# Mutations in a minibinder designed against desulfoferrodoxin

The target is desulfoferrodoxin (Dfx) from Methanobrevibacter.

Target sequence: MVKINEIYRCNHCGNIIEGIVEGAGELVCCGEPMELLEPRQLEEGGVKHIPVVTKEDGKIVVKMGEVEHPMLEEHYINFVQLTIGDQVFRANLKPGEEPKAVFDINAEIEDIKAIEYCNIHGLWHA

Starting binder sequence: MRFLAADLDAEEVLREFRERQPNRRTKYQNEDQFLLALPDPDGDGVVLILILVNTPDPAEAIEVRRAA

Folding the sequences together gives this model.
């Protein structure tokens, strides 16, 4: 099964995808089924991963996390995603950048669902 | 936007994407979107996926297989 808006990972090579048009078949990468990811929250180690959403200068700012996450070639936040009603916004991050994303969107913080993906520790939500 | 379709017309796949998710907007701030259409052996159509993290060659590494 491939489900719309769900996030899948290859645990062998690290490919991450989102389902856009669903299907009954099974997603496979590197000869193995891809893992459906569930976002984590409020766990040991989450202090560097839980996205912190604020509004600064009329823009939405997301920082990973309350304690700054590493942004190294081998260990970094790969992307940040906001879901607001029907809309999805993503920011890709690169090693050496701040663990922060700025979205030029007009939205209330309580209406925003934020997630981030770390290539070592997986998917996390606010 | 980058788009790969193994056995399908790219314009037809994009039309299906828009029809199935008319209100969905996905915006990348740093890079173009990368979409991959895969034949679904358990269905009549395609599975469409958006590549979020690309390592390596998703077009060659990813497929849809008959469910067990």
């Amino acid at each position: 099964m491939v489900k719309i808006n769900e996030i899948y990972r290859c645990n062998h090579c690290g490919n991450i995808i989102e389902g856009i048009v669903e299907g009954a078949g099974e997603l496979v990468c590197c000869g193995e089924p891809m893992e459906l990811l569930e976002p984590r929250q409020l766990e040991e180690g989450g202090v560097k991963h839980i996205p912190v959403v604020t509004k600064e200068d009329g823009k939405i700012v997301v920082k990973m996390g309350e304690v700054e996450h590493p942004m190294l070639e081998e260990h970094y936040i790969n992307f940040v995603q906001l879901t607001i009603g029907d809309q999805v916004f993503r920011a890709n991050l690169k090693p050496g950048e701040e663990p922060k994303a700025v979205f030029d969107i007009n939205a209330e913080i309580e209406d925003i669902k934020a997630i981030e993906y770390c290539n070592i520790h997986g998917l996390w939500h606010a | 936007m980058r788009f790969l379709a193994a056995d399908l017309d790219a314009e037809e796949v994009l039309r299906e994407f828009r029809e199935r998710q008319p209100n969905r907007r996905t915006k990348y701030q740093n890079e173009d979107q990368f979409l991959l259409a895969l034949p679904d052996p358990d269905g009549d159509g395609v599975v469409l996926i958006l590549i979020l993290v690309n390592t390596p060659d998703p077009a060659e590494a990813i497929e849809v297989r008959r469910a067990a």

All structures and effects described here come from computational prediction, and none has been confirmed by experiment.

## 1. p.Gly45Arg

The starting binder is the initial reference, the design from which each mutant is made and against which it is judged. Its Gly45 lies in a loop and has no steady contact with the target. Carrying p.Gly45Arg, the binder forms a predicted interaction that roughly matches that of the reference, which is retained. The arginine only grazes target Glu22, probably too loosely for the opposite charges to help. Elsewhere, binder Phe3 comes to rest against target Phe89.

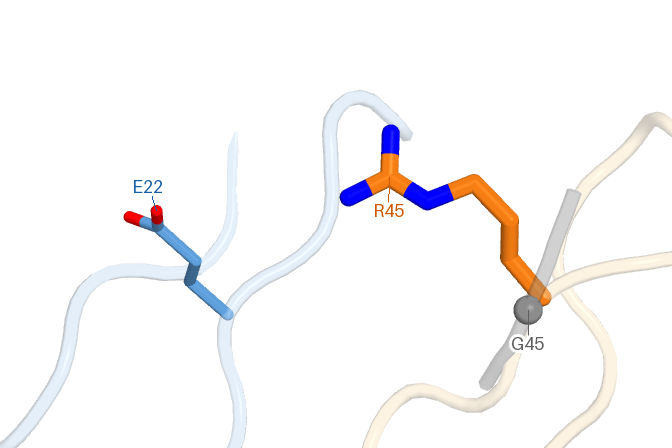
The p.Gly45Arg site beside target Glu22, with the old side chain in gray, the new one in orange and the target in blue. Only one of the repeated predictions is pictured each time, with dashes for its possible hydrogen bonds; the text goes by what most predictions agree on, which may be fewer bonds.

## 2. p.Glu31Ser and p.Pro56Asn

Binder Glu31, in a loop, hydrogen-bonds to target Asn92 and forms a salt bridge with Lys94. Binder Pro56, in another loop, makes no lasting contact. Following these mutations, the target is expected to be bound far worse than by the reference, and both are discarded. No reliable binding arrangement emerges. Serine cannot keep the salt bridge, and removing proline may loosen its loop, but the two effects cannot be separated.

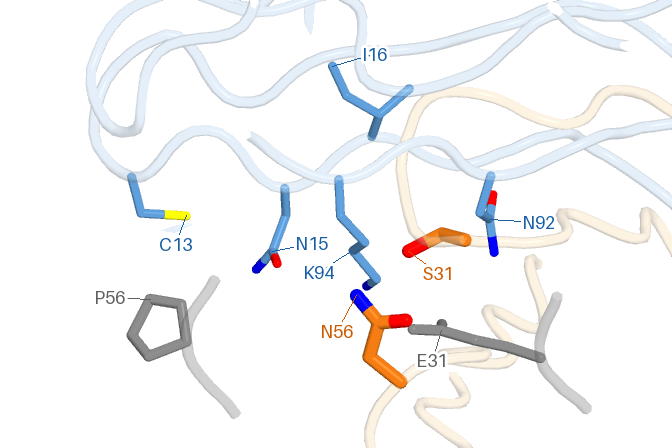
p.Glu31Ser and p.Pro56Asn overlaid on the reference pose, with target Cys13, Asn15, Asn92 and Lys94.

## 3. p.Val53Thr

Val53, in the binder's third strand, pairs its backbone with target Ile16 and rests against Ile16, Asn78 and Phe79. p.Val53Thr renders the binder neither more nor less potent in predicted binding, and valine stays. Threonine touches target Asn15 and Ile16 but loses the backbone pairing and the other contacts. Binder Leu52 also loses target Ile7, and binder Thr55 its bond to Asn15. Threonine's valine-like shape may explain why these losses are tolerated.

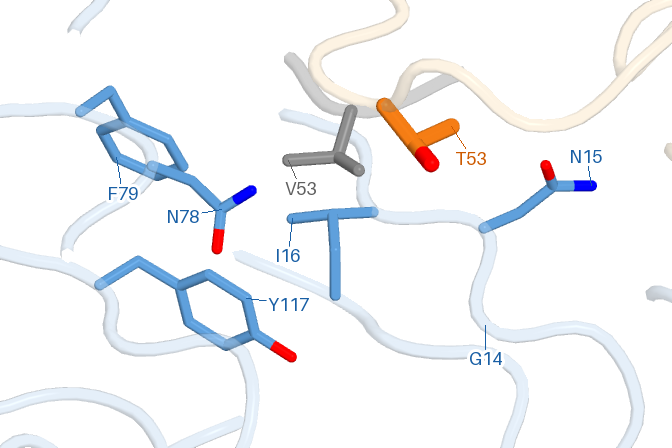
p.Val53Thr among target Asn15, Ile16, Asn78 and Phe79.

## 4. p.Ile49Met, p.Asn54Val and p.Ile62Pro

Binder Ile49, in the third strand, lies against target Ile17 and Leu27. Binder Asn54, in a loop, brushes target Asn15, and binder Ile62, in the fourth strand, contacts target Cys29. Carrying these mutations, the binder forms a far weaker predicted interaction than the reference, and the set is dropped. The complex cannot be modelled with confidence. Proline lacks an amide hydrogen and could disrupt the fourth strand, although either other mutation may contribute.

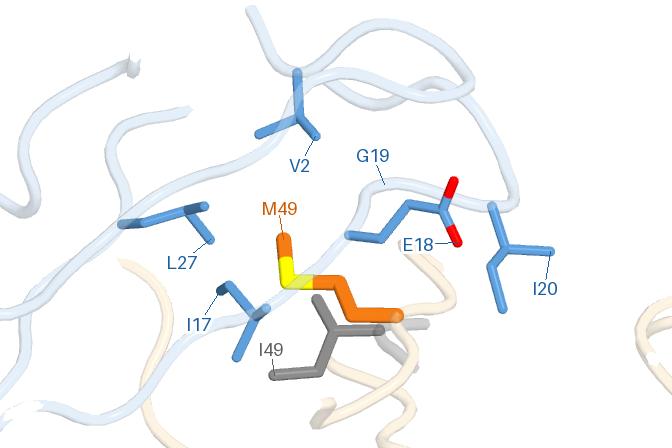
p.Ile49Met with target Val2, Ile17, Ile20 and Leu27.

## 5. p.Val46Ile

Binder Val46, in the third strand, makes only glancing contact with target Val21 and Glu22. Following p.Val46Ile, the target is expected to be bound about as well as by the reference, which stands. Isoleucine skims the same residues, so its extra carbon apparently finds nothing to fill.

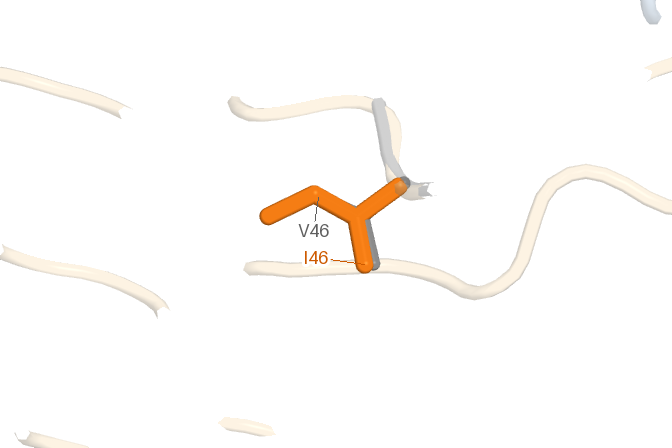
The p.Val46Ile site, with no target residue near enough to be drawn.

## 6. p.Leu52Asn

Binder Leu52, in the third strand, nestles among target Ile7, Ile16, Ile17, Glu18, Phe79 and Arg90, and pairs its backbone with Ile16. p.Leu52Asn renders the binder far less potent in predicted binding and is rejected. The mutant has no dependable placement on the target. Asparagine is near leucine in size but polar, which suggests that this largely hydrophobic site needs nonpolar bulk.

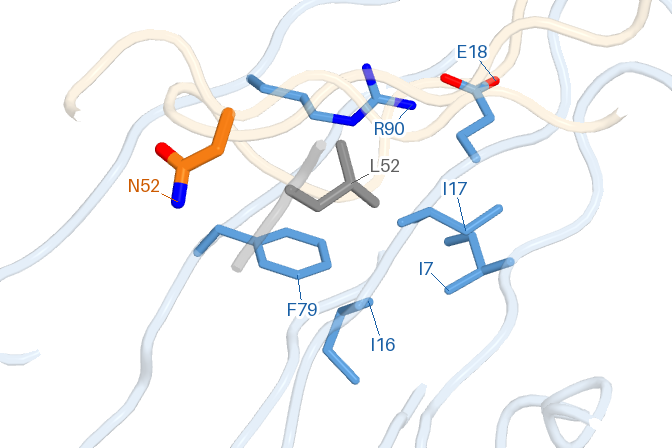
p.Leu52Asn overlaid on the reference pose, with target Ile7, Ile16, Ile17 and Phe79.

## 7. p.Thr26Ile and p.Leu50Glu

Binder Thr26, in the first strand, lightly touches target Val88. Binder Leu50, in the third, pairs its backbone with target Glu18 and leans on Ile20. Carrying both mutations, the binder forms a predicted interaction far weaker than that of the reference, so neither is kept. The binding geometry is left unresolved. A glutamate beside target Glu18 could be repelled by the like charge, but p.Thr26Ile cannot be excluded as a cause.

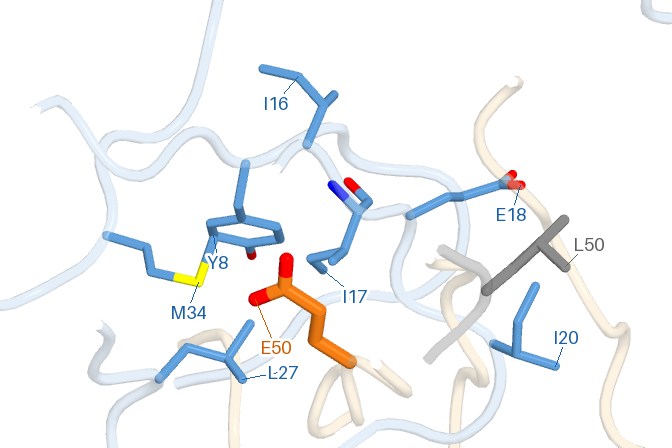
p.Leu50Glu overlaid on the reference pose, with target Ile17, Glu18 and Ile20.

## 8. p.Tyr28Glu

Tyr28, in the binder's first strand, lies against target Arg90. Following p.Tyr28Glu, the target is expected to be bound far worse than by the reference, and tyrosine is retained. No trustworthy complex is obtained. Although glutamate could in principle pair with arginine, charge does not appear to replace the broad aromatic ring, which may also support the binder's own fold.

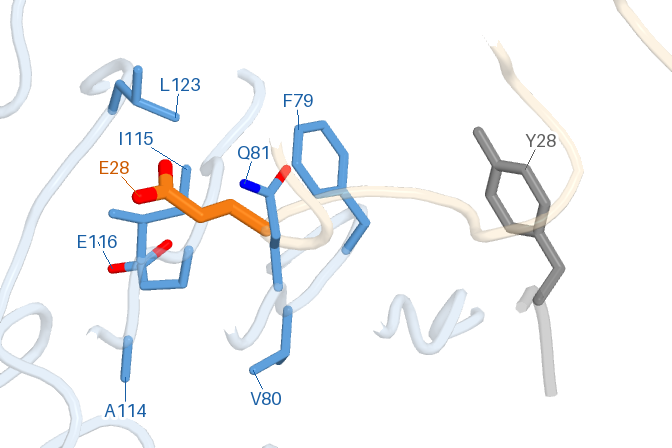
p.Tyr28Glu overlaid on the reference pose, with target Phe79, Val80, Gln81 and Glu116.

## 9. p.Thr55Leu

Binder Thr55, in the loop after the third strand, makes a backbone hydrogen bond to target Asn15. p.Thr55Leu leaves the binder's predicted potency about the same and is not adopted. Leucine keeps that bond and adds contact with target Gly14, while binder Ile51 now meets target Ile17. A bond made through the backbone plausibly leaves the side chain free to vary.

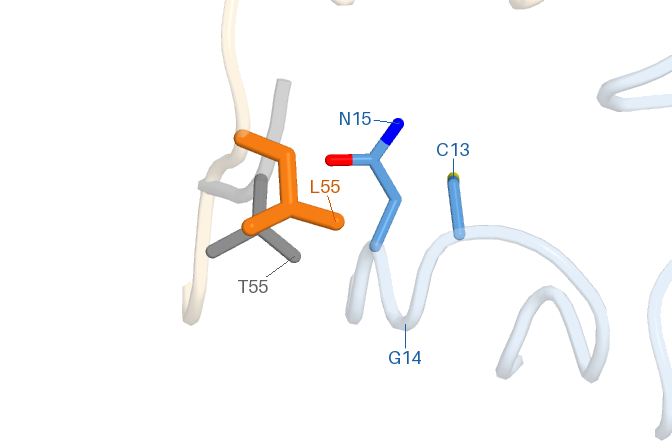
p.Thr55Leu beside target Cys13, Gly14 and Asn15.

## 10. p.Phe17Tyr, p.Gln29Gly and p.Ala61Val

Binder Phe17, in the first helix, contacts target Ile20. Binder Gln29, in the first strand, pairs its backbone with target Arg90, touches Ala91 and Phe103, and hydrogen-bonds to the backbone of Val102. Binder Ala61, in a loop, shares a backbone bond with target Cys30. Carrying these mutations, the binder forms a far weaker predicted interaction than the reference, and all are discarded. Its position on the target becomes uncertain. Glycine removes a well-engaged side chain and tends to destabilize strands, making it a plausible but unproven cause.

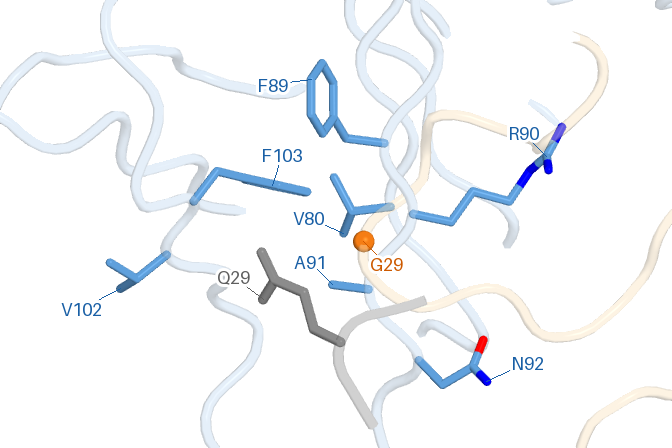
p.Gln29Gly overlaid on the reference pose, with target Arg90, Ala91, Val102 and Phe103.

## 11. p.Gln21Pro

Binder Gln21, in the loop after the first helix, hydrogen-bonds to the backbone of target Ile20. Following p.Gln21Pro, the target is expected to be bound better than by the reference, and this mutant becomes the new reference. Proline makes no persistent contact with the target, so its contacts do not explain the gain. It may instead restrict the loop to a shape that seats the binder more favorably.

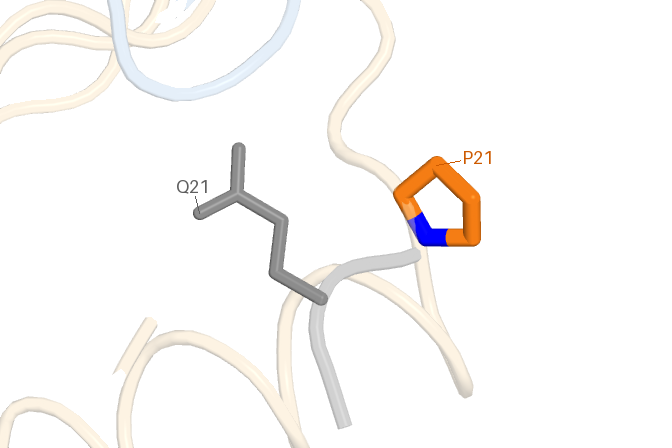
The p.Gln21Pro site, with the earlier binder overlaid on the mutant's pose and no target residue near enough to be drawn.

## 12. p.Leu4Asn and p.Ile62Phe

Binder Leu4, in the N-terminal loop, has no regular target contact, while binder Ile62 rests on target Cys29. Together, these mutations render the binder less potent in predicted binding, and neither is carried forward. Asn4 just reaches target Val88, and Phe62 spreads across target Asn15, Ile17, Cys29 and Met34. Wider contact thus does not guarantee a gain. The ring may crowd the strand pairing, or the loss of Leu4 may be responsible.

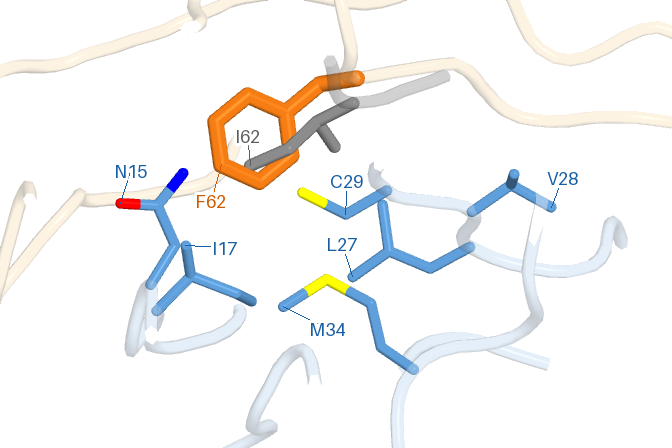
p.Ile62Phe with target Asn15, Ile17, Cys29 and Met34.

## 13. p.Met1Gln, p.Leu50Arg and p.Thr55Arg

In the current reference, binder Met1 and Leu50 both touch target Ile20, and Leu50 pairs its backbone with Glu18. Binder Thr55 hydrogen-bonds to the backbone of target Cys13 and, through its own backbone, to Asn15. Carrying these mutations, the binder forms a stronger predicted interaction than the reference and replaces it.

Gln1 no longer holds a target contact. Arg50 preserves the leucine's contacts and adds a salt bridge to target Glu18, despite lying near the like-charged Arg90. Arg55 keeps the Asn15 bond and extends along target Cys13, Gly14 and Asn15. The salt bridge is an attractive explanation, consistent with the predicted loss in mutant 7, which has glutamate at this position, but neither mutant isolates it.

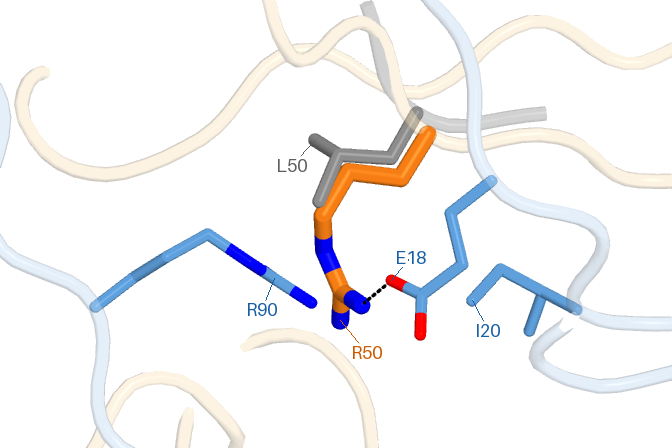
p.Leu50Arg with target Glu18, Ile20 and Arg90.

## 14. p.Val47Ser

Binder Val47, in the third strand, sits against target Val2. Following p.Val47Ser, the target is expected to be bound worse than by the reference, so valine remains. Serine trades that hydrophobic contact for a hydrogen bond to the backbone of target Gly23. Binder Asp40 also loses its contact with Gly23 and its bonds to the backbone of target Ala24 and Gly25. The new bond probably cannot repay these losses.

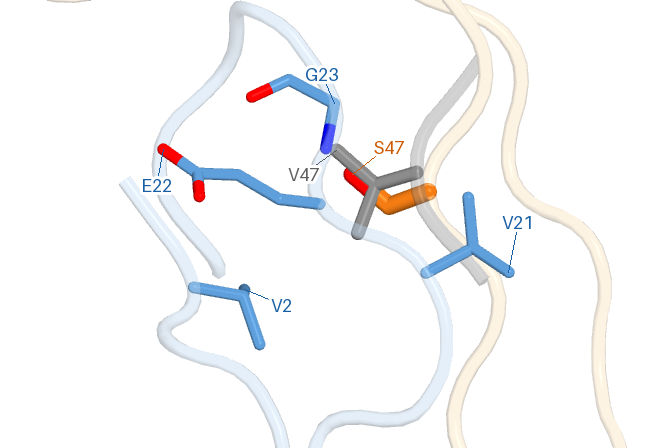
p.Val47Ser with target Val2, Val21, Glu22 and Gly23.

## 15. p.Leu52Ala

Binder Leu52 still occupies the site lined by target Ile7, Ile16, Ile17, Glu18, Phe79 and Arg90. p.Leu52Ala renders the binder far less potent in predicted binding and is set aside. No convincing bound structure results. Alanine is nonpolar but small, so this result and mutant 6 together suggest that the site needs both size and hydrophobicity.

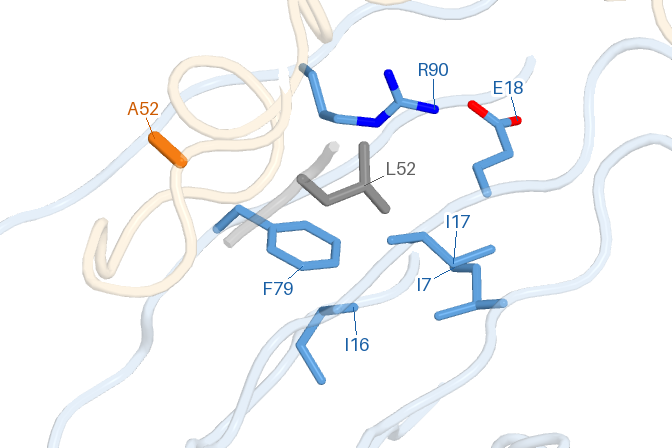
p.Leu52Ala overlaid on the reference pose, with target Ile7, Ile16, Ile17 and Phe79.

## 16. p.Leu14Val and p.Asp40Pro

Binder Leu14, in the first helix, contacts target Ile20. Binder Asp40, in a loop, touches target Gly23 and hydrogen-bonds to the backbone of Ala24 and Gly25. Carrying both mutations, the binder forms a weaker predicted interaction than the reference, which is kept.

Val14 only skims target Ile20 and Val21. Pro40 disengages, and binder Asp42 loses target Ala24 and Gly25. Binder Leu4 gains contact and backbone pairing with target Arg90, and binder Val47 reaches Gly23. Release of the target's loop, as in mutant 14, may account for the decline, though the shorter Val14 could contribute.

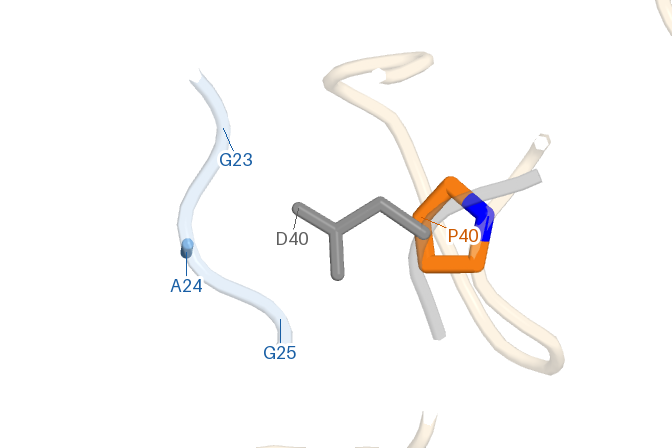
p.Asp40Pro beside target Gly23, Ala24 and Gly25.

## 17. p.Leu14Phe

Binder Leu14 lies against target Ile20. Following p.Leu14Phe, the target is expected to be bound about as well as by the reference, and leucine is retained. Phenylalanine meets the same residue, suggesting that either large hydrophobic side chain can cover it and that extra bulk adds little.

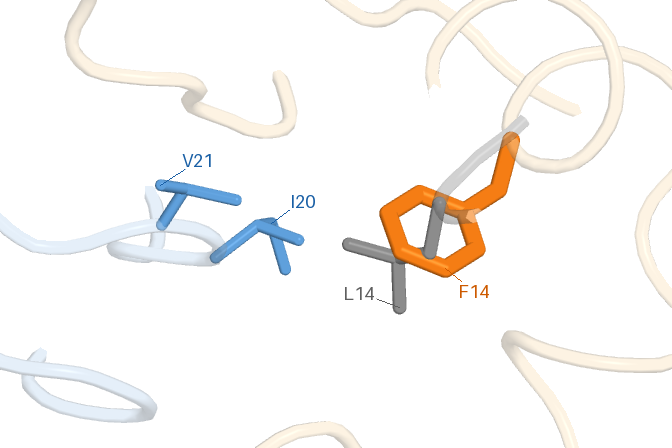
p.Leu14Phe with target Ile20 and Val21.

## 18. p.Phe3Tyr and p.Pro56Leu

Binder Phe3 and Pro56 both lie in loops, and neither has a steady target contact in the reference. These mutations render the binder more potent in predicted binding, and both are adopted.

Tyr3 rests against target Phe103 and hydrogen-bonds to the backbone of Asp104. Leu56 touches target Cys13 and makes a backbone hydrogen bond to Asn15. Binder Val47 gains target Gly23, while binder Arg55 loses its packing against Asn15. The tyrosine hydroxyl and the backbone amide freed by replacing proline could each help, but their shares are unknown. Proline removal also occurs in mutant 2, so it is no assurance of a gain.

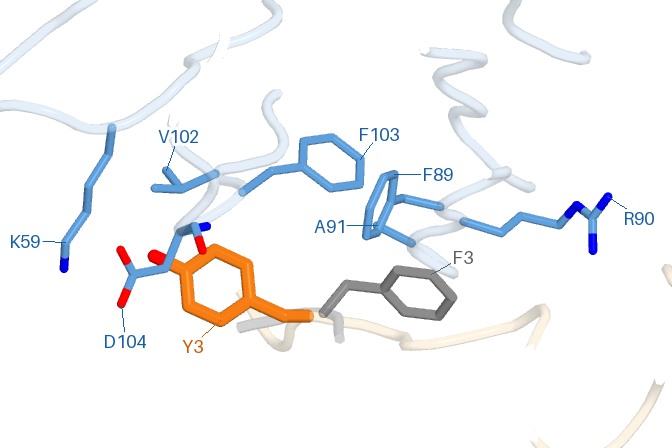
p.Phe3Tyr with target Phe89, Arg90, Phe103 and Asp104.

## The resulting design and what the target favors

Mutant 18 is the best design overall, with a confidently modelled interface and far stronger predicted binding than the starting binder. It carries p.Met1Gln, p.Phe3Tyr, p.Gln21Pro, p.Leu50Arg, p.Thr55Arg and p.Pro56Leu.

Final binder sequence: QRYLAADLDAEEVLREFRERPPNRRTKYQNEDQFLLALPDPDGDGVVLIRILVNRLDPAEAIEVRRAA

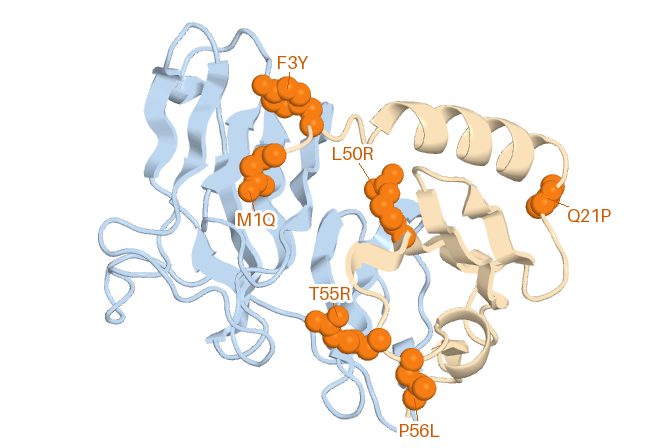
The whole final complex, with the target in pale blue, the binder in pale orange and the side chains that differ from the start as orange spheres.

The predictions favor a binder that pairs strands with the target. Binder Leu48, Arg50, Leu52 and Val53 make backbone bonds along target Ile16 to Val21, and binder Glu63 and Arg65 do so with target Val28 and Glu26. The clearest side-chain preference is for a bulky hydrophobic residue at binder position 52. Valine is favored over serine at 47, while leucine or phenylalanine serves at 14. Binder Asp40 appears useful for holding the target's Gly23 to Gly25 loop.

Proline at binder position 21 is favored on its own. Arginine at 50 facing target Glu18, arginine at 55 bonding to target Tyr76 and Asn78, tyrosine at 3 and leucine at 56 are supported only in combination. Binder Tyr28 and Gln29 make no target contacts in the final model, so their early interface roles may not persist.

The predictions argue against small or polar residues at binder position 52, serine at 47 and, at least in the starting design, glutamate at 28. With less certainty, because other mutations accompany them, they also disfavor glutamate at 50, proline at 40, and proline or phenylalanine at 62.